# Nanobody replacements against a YdhG-like protein

The target was a YdhG-like domain-containing protein from Actinomycetes.

Target sequence: MPGELEAMLAGLEEPTRAAVVRVYDRARALVPDAVDGLGYGMPALVHRGRPLVAVRPAARHIGLYPFSPAAIDAVRPELVGFALSKGTVRFTPERPVPDDVLDRLLTVRRDEIECA

Starting nanobody, numbered sequentially: EVQLVESGGGVVQPGRSLRLSCAASGFTLFKSFTHWVRQAPGKGLEWIGYIFLRNIKGYNPSLKSLVTISRDDSTNTLYLQMNSLRAEDTAIYYCAKKTDYGSVTDLNPSSYYWGKGTLVTVSS

Backbone model:
Amino acid sequence: MPGELEAMLAGLEEPTRAAVVRVYDRARALVPDAVDGLGYGMPALVHRGRPLVAVRPAARHIGLYPFSPAAIDAVRPELVGFALSKGTVRFTPERPVPDDVLDRLLTVRRDEIECA
Amino acid sequence: EVQLVESGGGVVQPGRSLRLSCAASGFTLFKSFTHWVRQAPGKGLEWIGYIFLRNIKGYNPSLKSLVTISRDDSTNTLYLQMNSLRAEDTAIYYCAKKTDYGSVTDLNPSSYYWGKGTLVTVSS
């Protein structure tokens, strides 16, 4: 069942909740038709039946999952100092992904979905 | 087969503008990271930028104010517009197509298909 993302976010403490909500707010602004759902078993925003983005808080960081190695590659030069893998960007409330970088990362994933 | 052919190089005076072209065949520019890269005499490769999908672009921050990358999907042609050229912009300019997903600034030659390059000389 998708649909519990809002309730789960309400259970987070600040500043983590604000940092997570910020990512989902920008994703919803970019992709107004995105809906709550799952991406590989994680709560996520879903667009046209495909996972768009998930944000997963952990003990010492927040994981950003765009479900797209290409999306991470497109912004890798602008993420010096962030811990990256082919599927994940790790950030903290104190060092968020900058707005313009986040938007470009999400735009790549949106375009992958819409142009597939 | 993938082919990339650069053109538009030549001798230009400092302060002038120049547009380079890259005719691509064997793939669609739209679906690939496609890059401009340059190599000044006696220097290593310097990444300029890429274009991908619906005009998503990334640029080398040190060159961002000088260059604009664009693409014409109807002719499958990549462009590099360079403005306010300086002697230090003298280089061979290449277009390159990424062969897989990986860092867009990793200039490992085996990760790309390369054109033959076009020489730009900025000289008074």

All structures and binding effects were predicted by computation, and none was measured.

## Phe52→Tyr, Ser103→Ile

This mutant was predicted to bind better than the starting nanobody and became the current lead. In CDR2, Tyr52 kept phenylalanine's contact with target Val108 but lost Ala70, while neighboring Leu53 gained target Glu112. In CDR3, Ile103 rested against target Asp73, which serine had only grazed. The added packing may have helped, though neither replacement was tested alone.

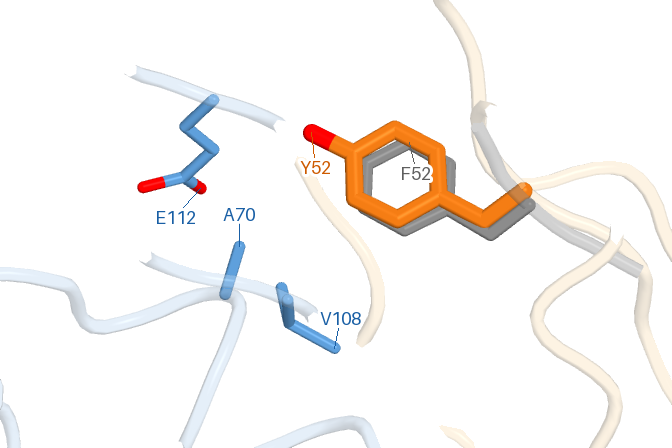
Phe52→Tyr, with the old side chain gray, the new one orange, and target Ala70, Val108 and Glu112 blue. Each close-up shows one of several predicted models, with close polar atoms joined by dashes; a bond that most other predictions lack is treated as absent in the text.

## Phe30→Tyr, Tyr101→Arg, Gly102→Tyr

Predicted binding was greatly reduced. In the current lead, Phe30 in CDR1 met target Cys115, Tyr101 in CDR3 met target Pro69, and Gly102 skimmed target Asp73. A ring in place of glycine may have crowded the loop, but the mutant could not be placed reliably.

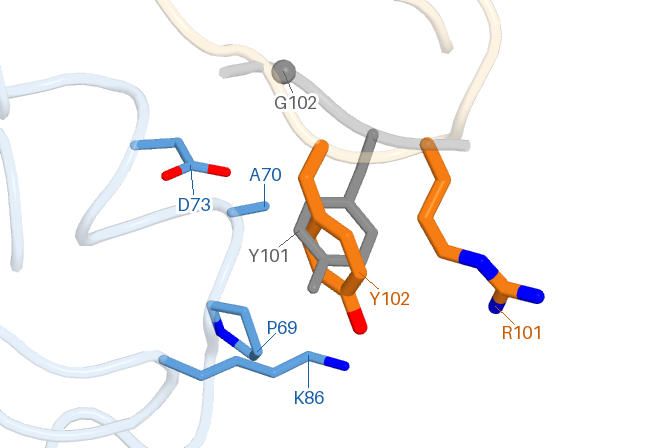
Gly102→Tyr and Tyr101→Arg near target Pro69, Ala70, Asp73 and Lys86.

## Phe33→Trp, Ile56→Tyr

The pair came out far behind in the prediction, without a dependable structure. Binder Phe33 had covered target Ala70 and Ala74, and Ile56 had nestled among target Arg104, Thr107, Val108 and Asp111. These helical surfaces may have lacked room for larger side chains.

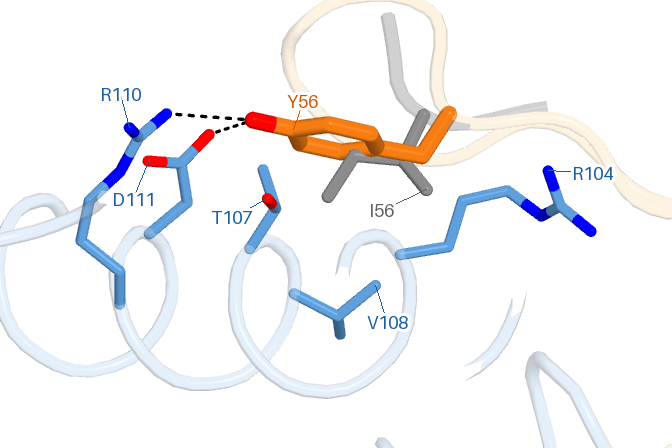
Ile56→Tyr near target Arg104, Thr107, Val108 and Asp111.

## Phe33→Leu, Ile103→Asp, Val104→Tyr

Predicted affinity was higher, and all three replacements were carried forward. Where valine had only brushed target Asp73, Tyr104 lay against target Ile72, Asp73, Arg76 and the Leu84–Lys86 loop, hydrogen bonding to the backbone of Ser85 and Lys86. Tyrosine offered both a broad ring and a polar tip.

Binder Leu33 kept target Ala74 and exchanged Ala70 for Asp73, a contact that binder Asp103 largely gave up. Elsewhere, binder Lys98 reached target Asp73, Leu53 moved from target Glu112 to Val108, and Arg54 gained a backbone hydrogen bond to target Asp111. The gain could not be assigned to one replacement.

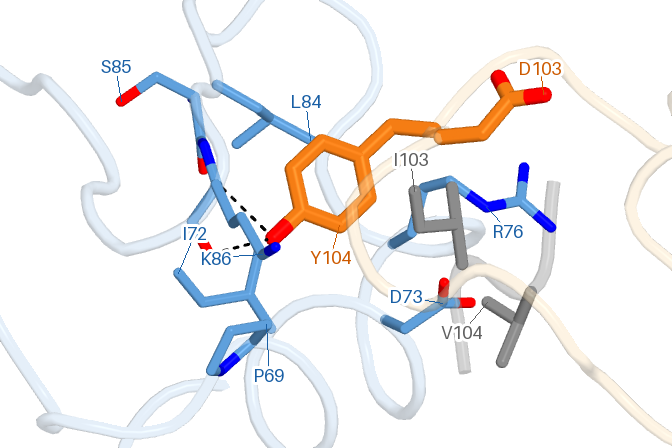
Val104→Tyr and Ile103→Asp near target Ile72, Asp73, Arg76 and Leu84–Lys86.

## Tyr50→Arg, Leu53→Tyr

This CDR2 mutant was predicted to bind far worse, and its placement was uncertain. Tyr50 had lain against target Ala74 and hydrogen bonded to its backbone, while Leu53 had touched target Val108 and Asp111. The new arginine may have brought unfavorable positive charge near target Arg76 and Arg104.

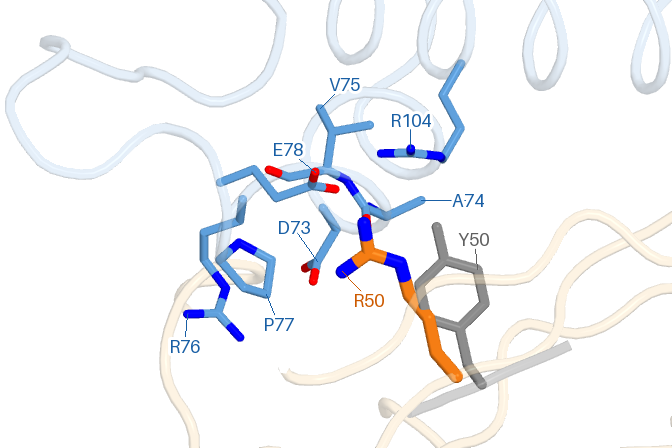
Tyr50→Arg near target Ala74, Arg76, Pro77 and Arg104.

## Tyr101→Asp

The predicted effect was positive, and this mutant became the current lead. Tyrosine had contacted target Pro69, Ala70 and Asp73, whereas aspartate had no lasting partner. Instead, binder His35 gained a hydrogen bond to target Asp73, Tyr52 regained target Ala70, and Thr105 reached target Leu84. Binder Lys98 lost its packing and salt bridge with target Asp73, and Tyr104 left target Arg76. Removing the ring perhaps let the surrounding interface settle more favorably.

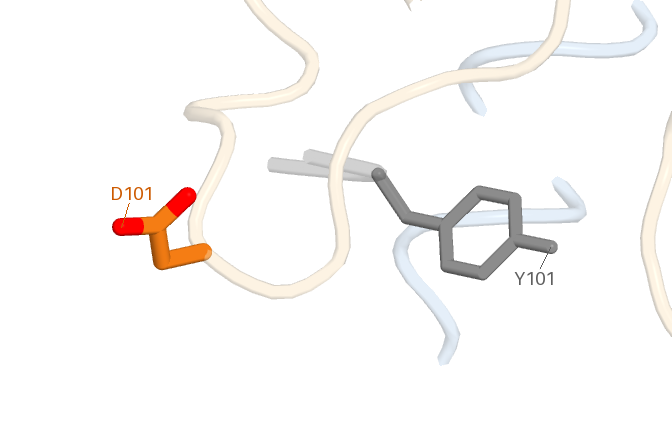
Tyr101→Asp, with no target residue close enough to be drawn.

## Leu33→Val, Leu107→Phe, Tyr112→Thr

Predicted affinity was much lower, and no reliable complex emerged. Leu33 had touched target Asp73 and Ala74. In CDR3, Leu107 had leaned on target Arg76, and Tyr112 had hydrogen bonded to target Asp73 and Arg76. Valine and threonine were possibly too short to reach those partners.

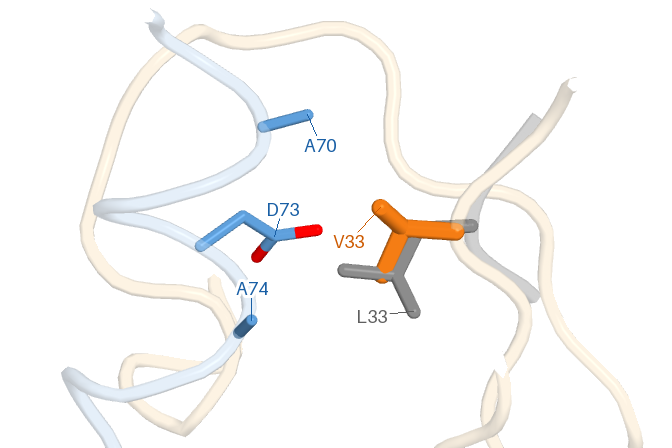
Leu33→Val near target Ala70, Asp73 and Ala74.

## Phe30→Ile, Leu33→Phe, Tyr104→Val

The prediction put this mutant far behind, with its binding geometry unresolved. In the current lead, Phe30 met target Cys115, Leu33 met target Asp73 and Ala74, and Tyr104 now rested only on target Pro69. Two replacements restored starting residues, consistent with Leu33 or Tyr104 being useful, although losing the Phe30 ring could also have mattered.

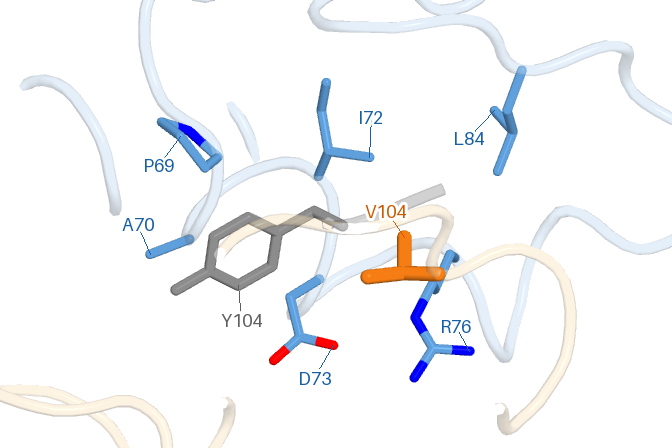
Tyr104→Val near target Pro69, Ile72, Asp73 and Leu84.

## Tyr52→Trp, Ile56→Leu

These conservative replacements had a strongly negative predicted effect. Tyr52 had spanned target Ala70 and Val108, and Ile56 had fitted along the target helix from Arg104 to Asp111. No trustworthy structure was obtained, but a wider ring or shifted branching may have spoiled a close fit.

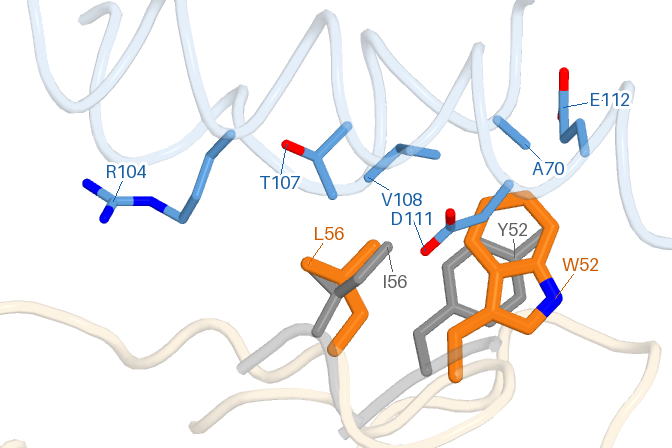
Ile56→Leu and Tyr52→Trp near target Ala70, Arg104, Val108 and Asp111.

## Asp103→Ser, Tyr104→Pro

This CDR3 mutant was predicted to bind much worse and found no convincing position. Asp103 had lacked a steady partner, while Tyr104 had touched target Pro69. Proline removed the aromatic surface and may have bent the loop backbone.

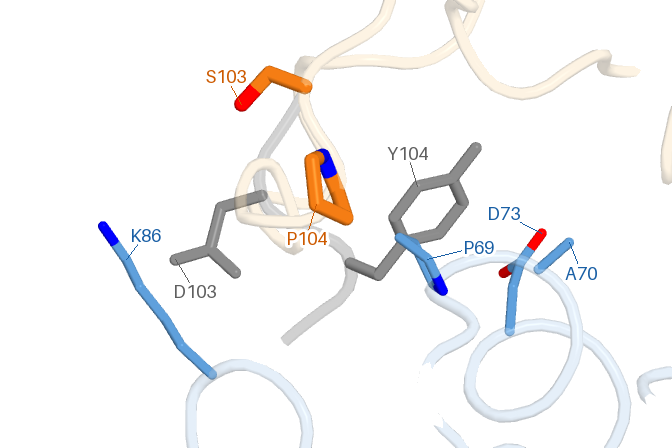
Tyr104→Pro and Asp103→Ser near target Pro69, Ala70, Asp73 and Lys86.

## Tyr50→Phe, Leu53→Phe

Predicted binding was sharply reduced, leaving the new contacts unclear. Phe50 lacked the hydroxyl available for hydrogen bonding to the backbone of target Ala74. Phe53 put a rigid ring where leucine had fitted against target Val108 and Asp111. Either could have been costly.

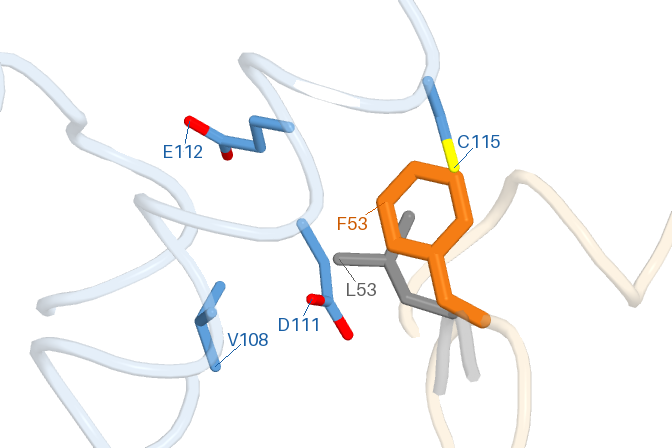
Leu53→Phe near target Val108, Asp111, Glu112 and Cys115.

## Tyr50→Asn, Arg54→Val, Thr105→Gln

This mutant came out far behind in the prediction. Arg54 had formed salt bridges with target Asp111 and Glu114 and touched Cys115, despite the like charge of target Arg110 nearby. Val54 scarcely reached target Asp111. Asn50 kept the hydrogen bond to target Ala74 but lost the ring's packing there and on target Arg104.

Gln105 traded threonine's packing on target Leu84 and Ser85 for contact with Ala83 and hydrogen bonds to the Phe82 and Leu84 backbone. Binder Tyr52 and Leu53 gained target Glu112, but binder Phe30, Leu53 and Lys57 lost target Cys115, Val108 and Arg104, respectively. The new contacts apparently did not offset the lost salt bridges and packing.

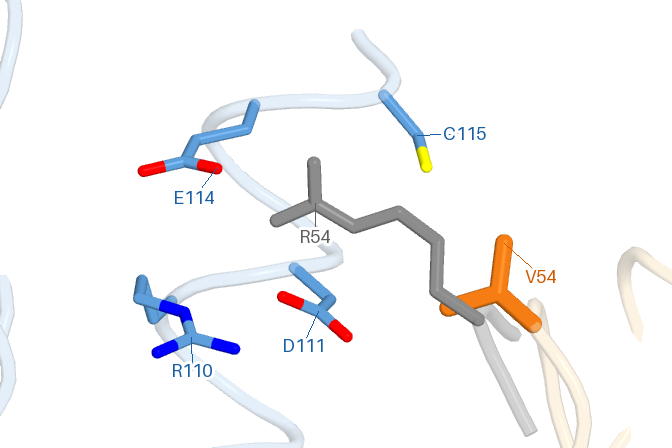
Arg54→Val near target Arg110, Asp111, Glu114 and Cys115.

## Leu33→His, Lys98→Ala

Predicted affinity was far lower, with no clear binding arrangement. Leu33 had sat against target Asp73 and Ala74, while Lys98 in CDR3 had only grazed that aspartate. Polar histidine may have suited the patch poorly, or lysine may have supported the loop.

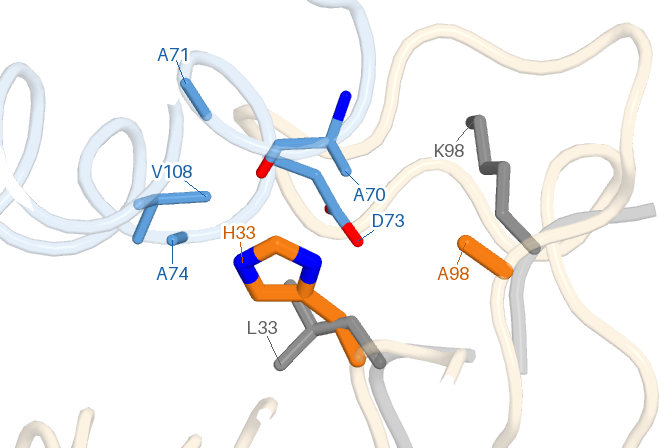
Leu33→His and Lys98→Ala near target Ala70, Asp73 and Ala74.

## Tyr50→Asp

This replacement alone greatly reduced predicted binding. Tyrosine had packed against target Ala74 and Arg104 and hydrogen bonded to the Ala74 backbone. The mutant's contacts were uncertain, but short, charged aspartate probably could not supply both the packing and the bond.

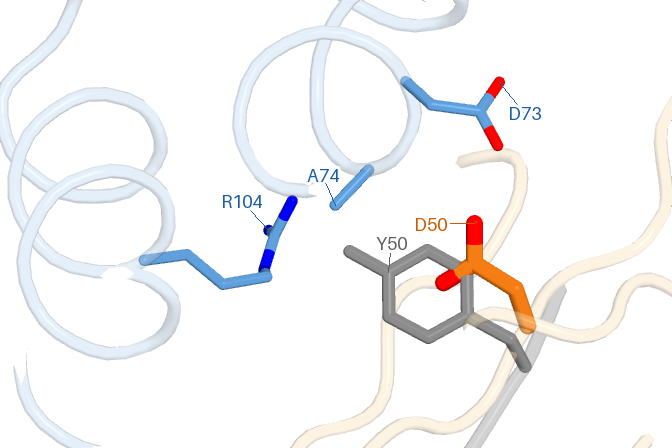
Tyr50→Asp near target Asp73, Ala74 and Arg104.

## His35→Arg, Gly58→Tyr, Tyr112→Asp

The predicted effect was strongly negative, and the complex was poorly defined. His35 and Tyr112 had both hydrogen bonded to target Asp73, which an aspartate at binder position 112 might repel. Gly58 in CDR2 had just reached target Arg104, where a ring might not fit.

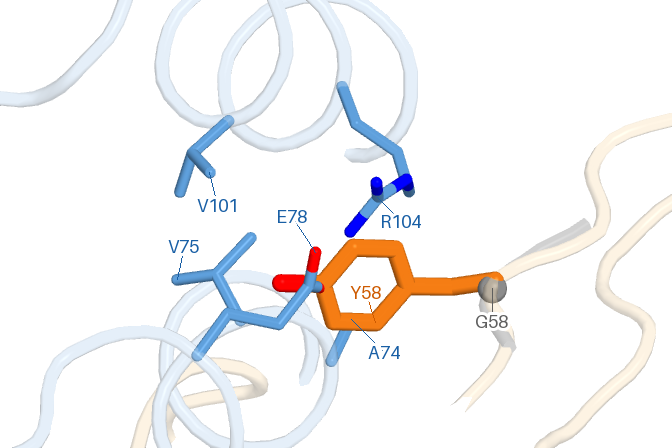
Gly58→Tyr near target Ala74, Glu78, Val101 and Arg104.

## Tyr50→Val, Ile56→Ala, Thr105→Ser

With these smaller side chains, the mutant was predicted to bind far worse. It gave no dependable structure, but trimming probably removed packing: Tyr50 on target Ala74 and Arg104, Ile56 around target Val108, and Thr105 on target Leu84 and Ser85.

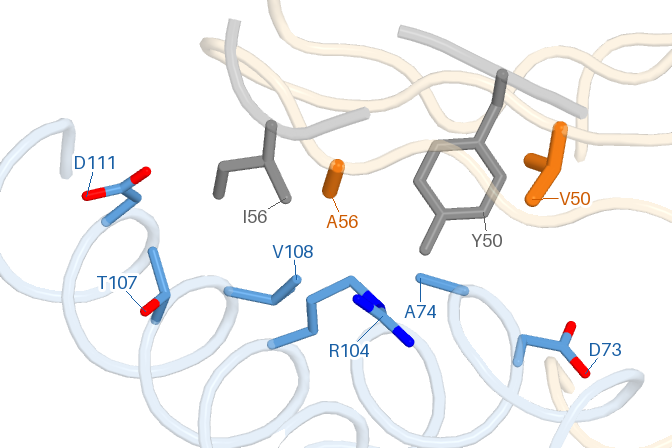
Ile56→Ala and Tyr50→Val near target Ala74, Arg104, Thr107 and Val108.

## Asp103→Tyr

Predicted affinity was much lower. Asp103 had made no consistent target contact and the mutant could not be positioned with confidence, so the contacts did not explain the result.

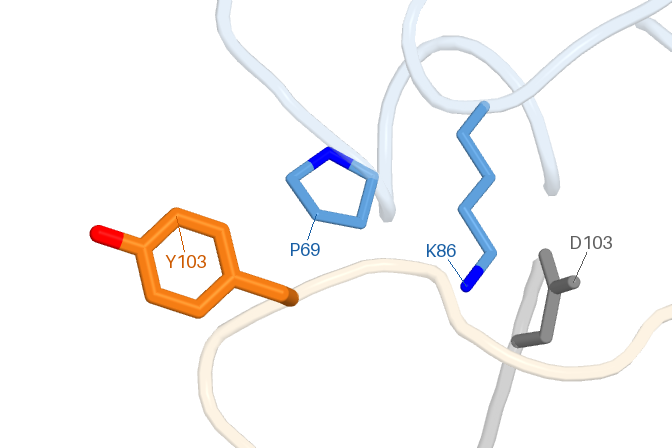
Asp103→Tyr near target Pro69 and Lys86.

## Arg54→Lys, Asp103→Glu

Although both charges were preserved, this mutant fell far behind in the prediction and lacked a reliable placement. Lysine may have failed to reproduce arginine's broad contact with target Asp111 and Glu114. However, binder position 103 had proved sensitive without a steady partner, so glutamate could also have been responsible.

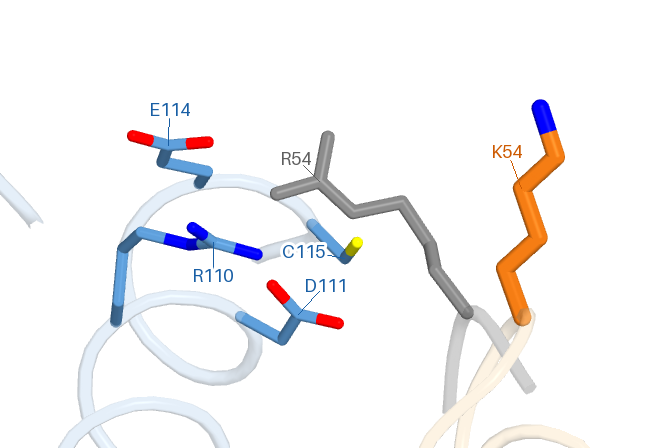
Arg54→Lys near target Arg110, Asp111, Glu114 and Cys115.

## Phe33→Leu, Phe52→Tyr, Tyr101→Asp, Ser103→Asp and Val104→Tyr together

The best design overall was the Tyr101→Asp mutant, which carried these five differences from the start. It was predicted to bind far better than the starting nanobody, with moderate confidence in its interface.

Final sequence: EVQLVESGGGVVQPGRSLRLSCAASGFTLFKSLTHWVRQAPGKGLEWIGYIYLRNIKGYNPSLKSLVTISRDDSTNTLYLQMNSLRAEDTAIYYCAKKTDDGDYTDLNPSSYYWGKGTLVTVSS

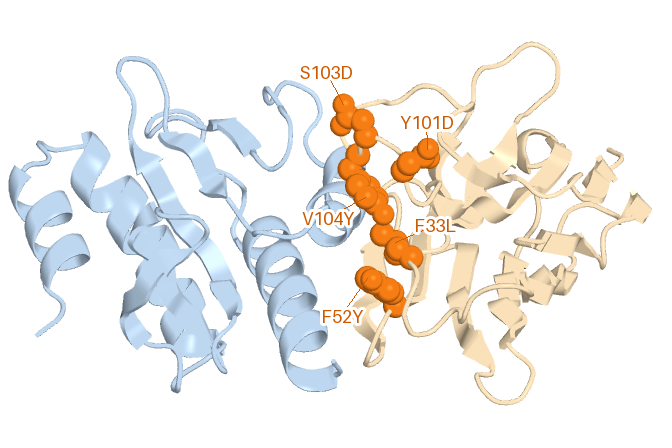
The final complex, with the target pale blue, the binder pale orange and side chains differing from the start as orange spheres.

The predictions favored a binder whose CDR2 fitted closely against the target's helices. Tyr50 had the clearest support, offering a ring and a hydrogen bond to target Ala74. Evidence from combined replacements favored aromatic Tyr52 and aliphatic Leu53 and Ile56 around target Val108, and Arg54 opposite target Asp111 and Glu114. Around target Asp73, the favored binder offered compact Leu33 and hydrogen bonds from His35 and Tyr112. Binder rings Phe30, Trp47 and Tyr104 covered target Cys115, Pro77 and Pro69, respectively.

Aspartate was favored over tyrosine at binder positions 101 and 103, even without steady target contacts. The predictions argued against shortening Tyr50 and, less directly, against enlarging the CDR2 packing residues or giving up the Arg54 salt bridges.